Researcher: The surface this nanobody covers is mostly helical, with a bit of strand and adjoining loops, on a putative phage metallopeptidase domain-containing protein from Nitrososphaerota.

The target: MDWGFAMARYVRDRSLEEYVKEIGSRAGLVYLDYTRIKCVRSYETRSRSVAARVHSGSRALWTGLGLRPCYVIEFVSEVFDRLSGEDKVEVILHELLHIPRSMGGGLIRHGSLDFRGEVEKLSRRLKGL

The starting nanobody: QVQLVESGGGLVQAGGSLRLSCAASGFTFSRRAMAWYRQAPGKEREWVAAISRRGDNTRYADSVKGRFTISRDNAKNTVYLQMNSLKPEDTAVYYCNVKIIDERSIVSDYWGQGTQVTVSA

Predicted structure:
């Protein structure tokens, strides 16, 4: 056990879930089941540069719990909260792009998709209004 | 490699004007918001102004609002700070800033070397 290690604290944020749903839907990510995408804010993490990450469980976990696979987007509060509104939207879209259309519990890897290019395309849809 | 190079600082009398420039390279300039910060001797670096990637939204710290104007030229990869009605309390090193978010959602801040602005009474 690390005597000097501070444990990260996680808090579910339902308002952020609504915002993620709004951004994703307006960008055209309407194939996602947003009832299966949850948001937590983390505090006191060791990373001072990561803004967000996507989590899911193993297939065995979901089968054992009798649940359809779900996804959790973790927002690192100390980094994410310092971002401009434009950059927050970019981060949200980036994390949603990790979630495959099947929502089967896997994640789309960085090497299999041009995330930067896709985020830019989706961001333009939000501004094209 | 990301590079930000500020210029246009100098010594100016109170009430005068200066225009700062920041030349940017090593990233896609038109896809990033840009900001100016400043640091007076013995004080923490403070935010001054920010501009959206297209230049259509600007924001200012209360202490400079109405006197400073941030702008950008995406064809020249340059952001500007027009400073009018300068006051001695505007004396500081002025820094250009960009935040770059990579594919892992890692946020990196980049800064220039800074340009000195000195406003005499």
């Amino acid at each position: 056990m690390d005597w000097g290690f501070a444990m990260a604290r996680y808090v579910r944020d339902r308002s952020l879930e609504e915002y993620v749903k709004e951004i994703g839907s307006r960008a055209g990510l309407v194939y996602l089941d947003y009832t299966r995408i949850k948001c937590v804010r983390s505090y006191e993490t060791r990373s001072r540069s990561v803004a967000a990450r996507v989590h899911s469980g193993s297939r065995a976990l979901w089968t054992g719990l009798g649940l359809r696979p779900c996804y959790v987007i973790e927002f690192v509060s100390e980094v994410f909260d310092r971002l401009s509104g434009e950059d927050k939207v970019e981060v949200i879209l980036h994390e949603l792009l990790h979630i495959p259309r099947s929502m089967g519990g896997g994640l789309i890897r960085h090497g299999s998709l041009d995330f930067r290019g896709e985020v830019e395309k989706l961001s333009r849809r939000l501004k094209g209004l | 490699q990301v590079q930000l190079v500020e210029s246009g600082g100098g010594l100016v009398q109170a009430g005068g004007s200066l225009r700062l420039s920041c030349a940017a390279s090593g990233f896609t300039f038109s896809r990033r918001a840009m900001a100016w910060y400043r640091q007076a001797p013995g004080k923490e670096r403070e935010w001054v102004a920010a501009i959206s990637r297209r230049g259509d939204n600007t924001r200012y710290a209360d202490s400079v609002k109405g006197r400073f104007t941030i702008s950008r030229d995406n064809a020249k990869n340059t952001v500007y700070l027009q400073m009018n009605s300068l006051k001695p309390e505007d004396t500081a090193v002025y820094y250009c800033n960009v935040k770059i978010i990579d594919e892992r959602s890692i946020v990196s801040d980049y800064w220039g070397q800074g340009t000195q602005v000195t406003v005499s009474a």

Modeller: Structures and binding outcomes here are all computer predictions, based on how a model rates the interface, rather than measurements. Numbering runs sequentially along each chain, following no antibody scheme, and every change is in the binder.

Researcher: Take Arg53 to Tyr, Lys99 to Glu and Arg104 to Tyr. Arg53, in CDR2, forms salt bridges with target Glu86 and Glu90. In CDR3, Lys99 grazes the target and Arg104 rests on its His110. How does this design fare?

Modeller: Far worse than the start, with no reliable placement predicted. Losing the salt bridges may contribute, but the changes can't be separated.

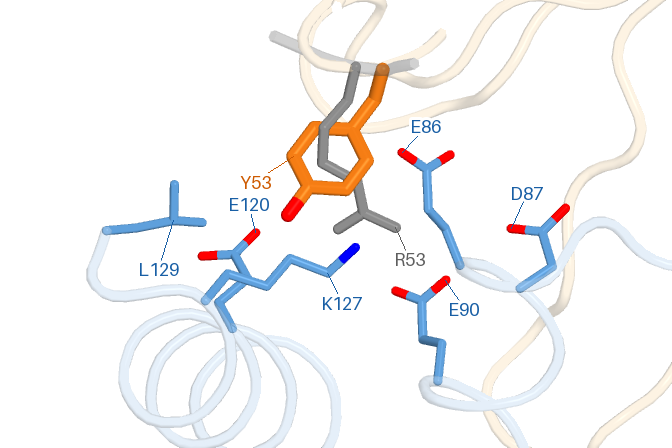
Arg53 to Tyr, old side chain gray and new orange, with target residues including Glu86 and Glu90 in blue. Only one of the repeated predictions is pictured each time, with dashes for its possible hydrogen bonds; the text counts only contacts that most of the models share.

Researcher: Give me a call on Arg53 to Gln, Glu103 to Asp and Ser105 to Tyr. In CDR3, Glu103's backbone hydrogen-bonds to target His94 and His110, while Ser105 bonds to target Glu95 and Ala51's backbone.

Modeller: Cut; predicted binding worsens greatly. No trustworthy complex emerges to show which change is responsible.

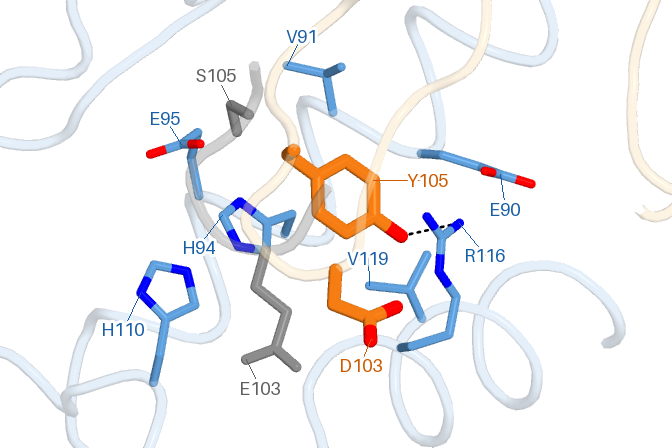
Ser105 to Tyr and Glu103 to Asp near target His94, Glu95 and His110.

Researcher: Arg32, in CDR1, pairs with target Glu90. Would Arg32 to Tyr alone alter binding?

Modeller: Yes, it is predicted to bind far more weakly, with no settled position. That acidic patch probably needs the positive charge. The start remains the working design.

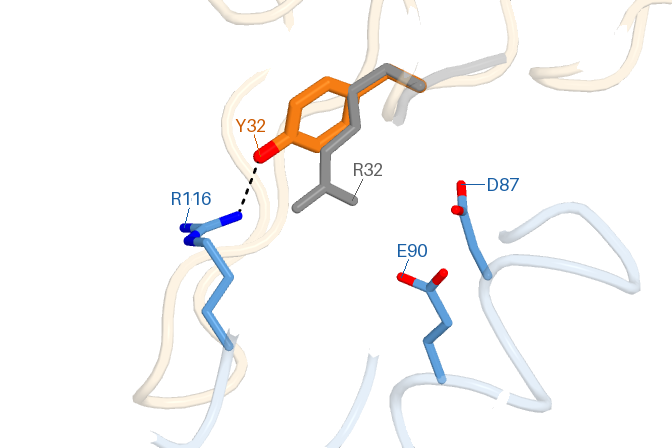
Arg32 to Tyr beside target Asp87, Glu90 and Arg116.

Researcher: How does a design with Glu103 to Asn, Arg104 to Asp and Ser105 to Leu fare? This stretch meets the target's histidines, Ala51 and Glu95.

Modeller: Better in the prediction, and it becomes the working design. Leu105 retains the backbone bond and nestles against target Ala52, Val91, His94 and Glu95. Asn103 keeps its backbone bonds, Asp104 makes little contact, and Arg32's salt bridge drops out. Leucine's nonpolar packing plausibly helps, though its share isn't isolated.

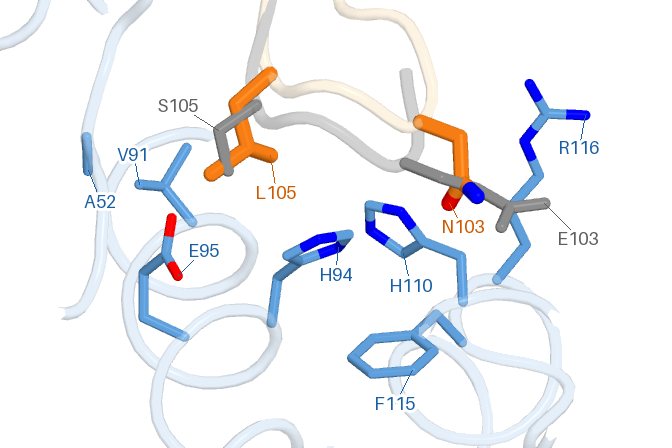
Ser105 to Leu and Glu103 to Asn with target Ala52, Val91, His94 and His110.

Researcher: Ala33, in CDR1, just brushes target Ser84 and Glu86. Ala33 to Val: keep, cut or indifferent?

Modeller: Keep; predicted binding improves. Valine sits against both residues, Arg32 regains target Glu90, and Arg53 adds a salt bridge to target Asp87. The extra bulk likely fills a gap and steadies the nearby arginines.

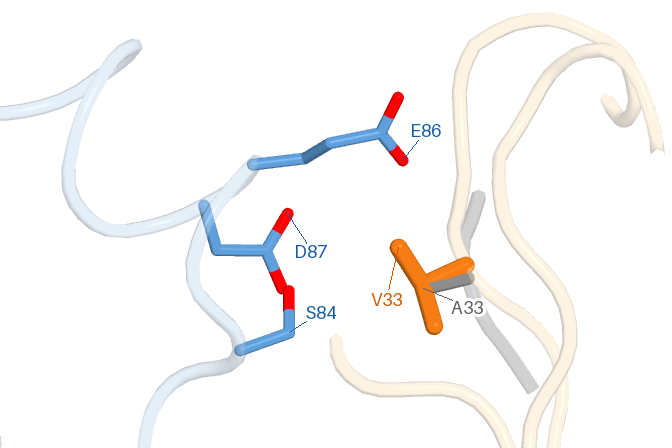
Ala33 to Val beside target Ser84, Glu86 and Asp87.

Researcher: Would Leu105 to Gln make a difference where leucine lies against target Ala52, Val91, His94 and Glu95?

Modeller: Yes, modelled binding is weaker, so leucine stays. Glutamine hydrogen-bonds to target Glu95 and Val91's backbone but loses contact with Ala52. Those bonds may not repay the cost of stripping water from an amide.

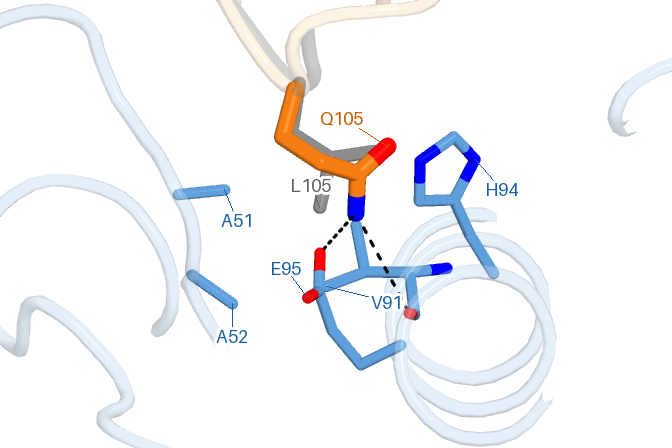
Leu105 to Gln among target Ala51, Ala52, Val91, His94 and Glu95.

Researcher: How about Arg54 to Ala with Ile106 to Thr? Arg54, in CDR2, has no stable partner, and Ile106, in CDR3, leans on target Ser49.

Modeller: That is predicted to fare better, and both changes carry forward. Thr106 still meets Ser49, while Ala54 only skims target Lys127. Removing a positive charge near that lysine might help, but the contacts offer no clear explanation.

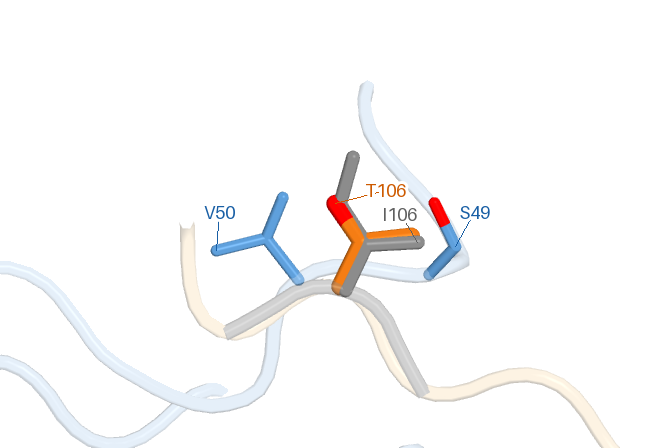
Ile106 to Thr beside target Ser49 and Val50.

Researcher: Your call on Arg53 to Glu? The arginine now pairs with target Glu86, Asp87 and Glu90.

Modeller: Cut; computed binding worsens sharply. The binder finds no dependable placement, probably because an acid facing that acidic cluster turns attraction into repulsion.

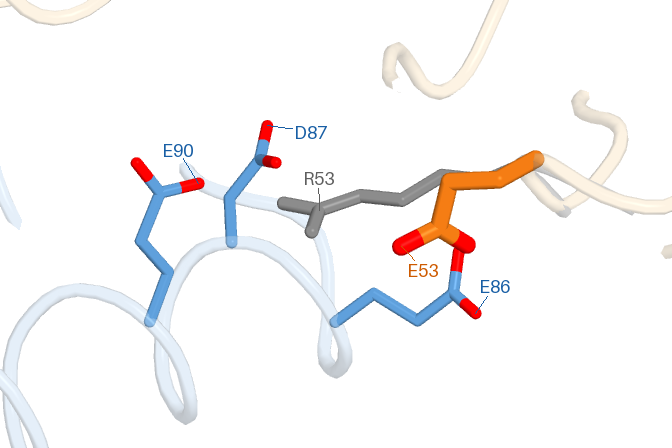
Arg53 to Glu, laid onto the working design's pose, with target Glu86, Asp87 and Glu90.

Researcher: Thr28, in CDR1, makes no lasting target contact. Would Thr28 to Ile bind any differently?

Modeller: No, essentially the same binding is expected. Isoleucine finds no partner either, which likely explains it. Threonine stays.

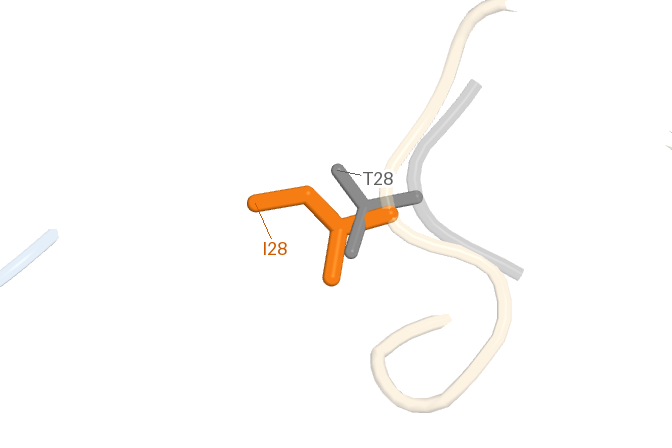
Thr28 to Ile, with no target residue near enough to draw.

Researcher: How does Arg32 to Asn fare alongside Asp102 to Glu and Asn103 to Phe? Arg32 pairs with target Glu90, Asp102 grazes target Arg116, and Asn103's backbone holds the target's histidines.

Modeller: Far worse than the working design, by prediction. Asn32 loses the salt bridge, Glu102 remains marginal, and Phe103 touches target His110 without the backbone bonds. Either loss could matter.

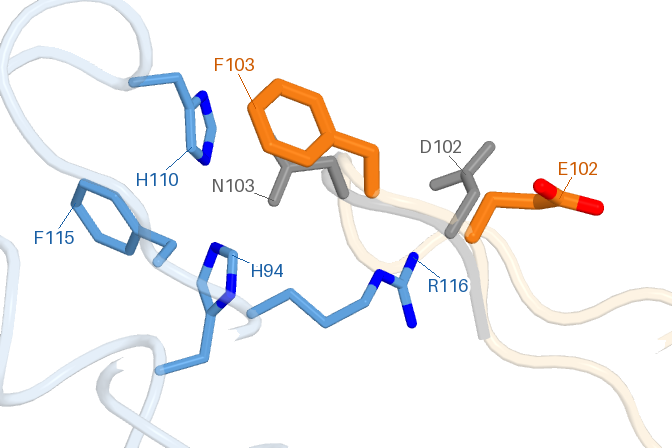
Asn103 to Phe and Asp102 to Glu near target His94, His110, Phe115 and Arg116.

Researcher: Keep or cut Val33 to Leu, Ile101 to Val and Leu105 to Gln? Val33 contacts target Ser84 and Glu86, CDR3's Ile101 meets target Asp87, and Leu105 occupies the site around target Val91.

Modeller: Cut; predicted binding falls steeply. Leu33 loses target Glu86, Gln105 loses target Ala52 and Val91, and Val101 adds target Leu83. Binder Arg31 replaces Arg32 at target Glu90. Glutamine is unfavorable alone, and the other changes may compound that.

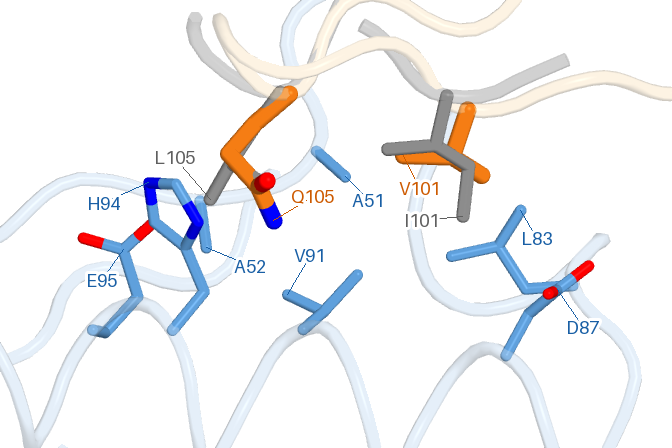
Leu105 to Gln and Ile101 to Val with target Ala52, Leu83, Asp87, Val91 and His94.

Researcher: Would Ser52 to Phe with Leu105 to Trp shift binding? Ser52, in CDR2, lightly touches target Glu86, and Leu105 sits as before.

Modeller: Yes, it is predicted to be far weaker, with no convincing arrangement. Either ring may be too bulky for its site, and neither is kept.

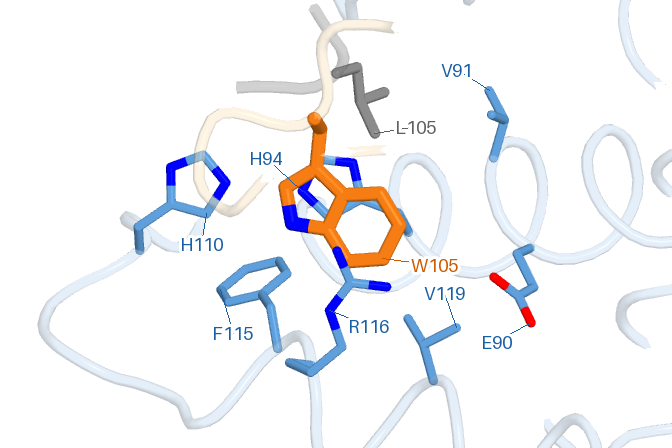
Leu105 to Trp near target Val91, His94, His110 and Phe115.

Researcher: How do Thr28 to Ile, Arg31 to Glu and Ser108 to Thr fare together? Only Arg31, in CDR1, has a steady partner, target Glu120.

Modeller: About equally in the prediction, so the working design stands. Glu31 lies near the like-charged Glu120 but pairs with target Arg116, perhaps trading one salt bridge for another. The other positions stay unengaged.

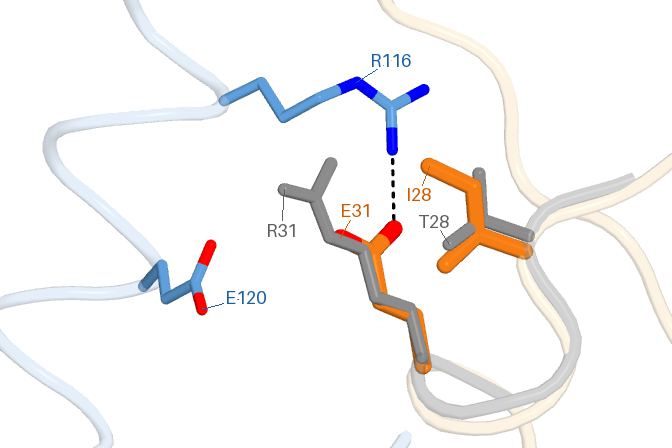
Arg31 to Glu and Thr28 to Ile with target Arg116 and Glu120.

Researcher: Give me a call on Val33 to Pro, Arg53 to Tyr and Asn103 to Val. They currently meet the target's Ser84 and Glu86, its acidic cluster and its histidines, respectively.

Modeller: Cut; expected binding worsens. Pro33 adds contact with target Asp87, Val103 preserves the backbone bonds, and Tyr53 hydrogen-bonds to target Lys127. However, the salt bridges from binder positions 53 and 32 vanish, which probably outweighs the additions.

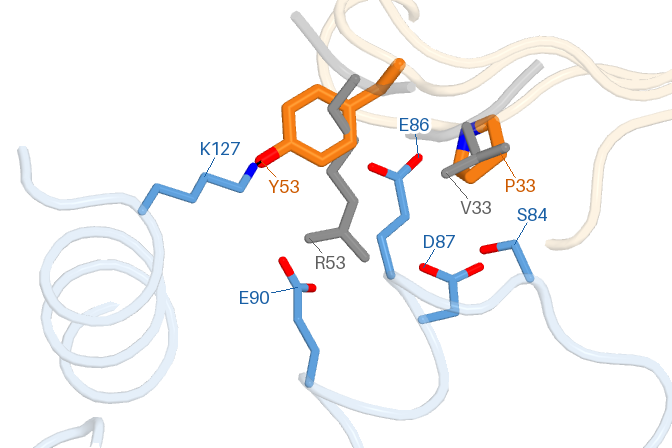
Arg53 to Tyr and Val33 to Pro with target Ser84, Glu86, Asp87, Glu90 and Lys127.

Researcher: Would Thr28 to Ile with Asp109 to Glu bind differently? Thr28 is unengaged, while Asp109, in CDR3, pairs with target Arg82.

Modeller: No, predicted binding is essentially unchanged. Glu109 keeps the salt bridge, suggesting either acid can reach. Neither change is adopted.

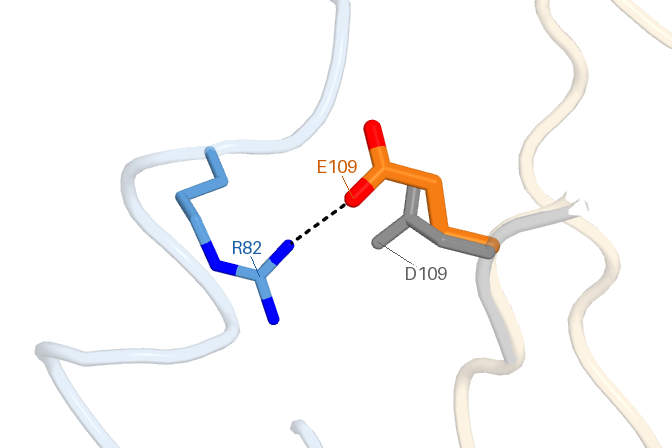
Asp109 to Glu beside target Arg82.

Researcher: Which design comes out best overall?

Modeller: The one combining Ala33 to Val, Arg54 to Ala, Glu103 to Asn, Arg104 to Asp, Ser105 to Leu and Ile106 to Thr. It is predicted to bind far better than the start, with a confidently modelled interface.

Its sequence: QVQLVESGGGLVQAGGSLRLSCAASGFTFSRRVMAWYRQAPGKEREWVAAISRAGDNTRYADSVKGRFTISRDNAKNTVYLQMNSLKPEDTAVYYCNVKIIDNDLTVSDYWGQGTQVTVSA

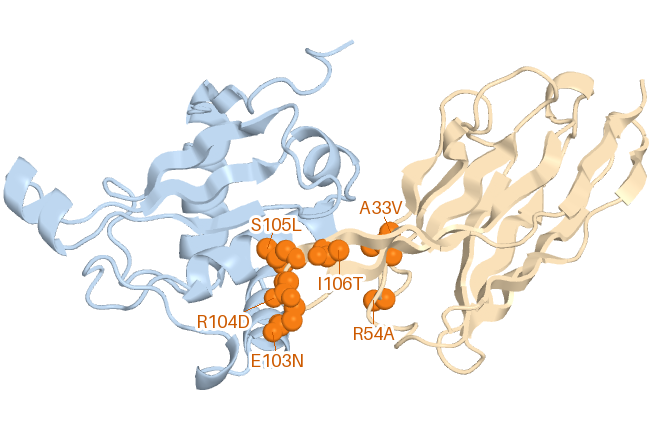
The final complex, target pale blue and binder pale orange, with side chains that differ from the start as orange spheres.

Researcher: So what does this target want from a binder?

Modeller: The predictions favor arginines at binder positions 32 and 53, facing the target's cluster of Glu86, Asp87 and Glu90, with a compact valine at 33 alongside. At 105 they favor leucine, a medium-sized nonpolar side chain, against target Ala52 and Val91.

CDR3 also holds on through its backbone: position 103 to target His94 and His110, 105 to target Ala51, and 107 to target Ser49. Binder Val107 covers target Val79 and Leu83, and either acid at 109 suits target Arg82. Binder positions 28, 31 and 108 appear tolerant.

The predictions argue against removing either key arginine, placing an acid at 53, or trading leucine's packing at 105 for glutamine's hydrogen bonds. Aromatic rings at 103 and 105 also look unfavorable, though they appear only alongside other changes.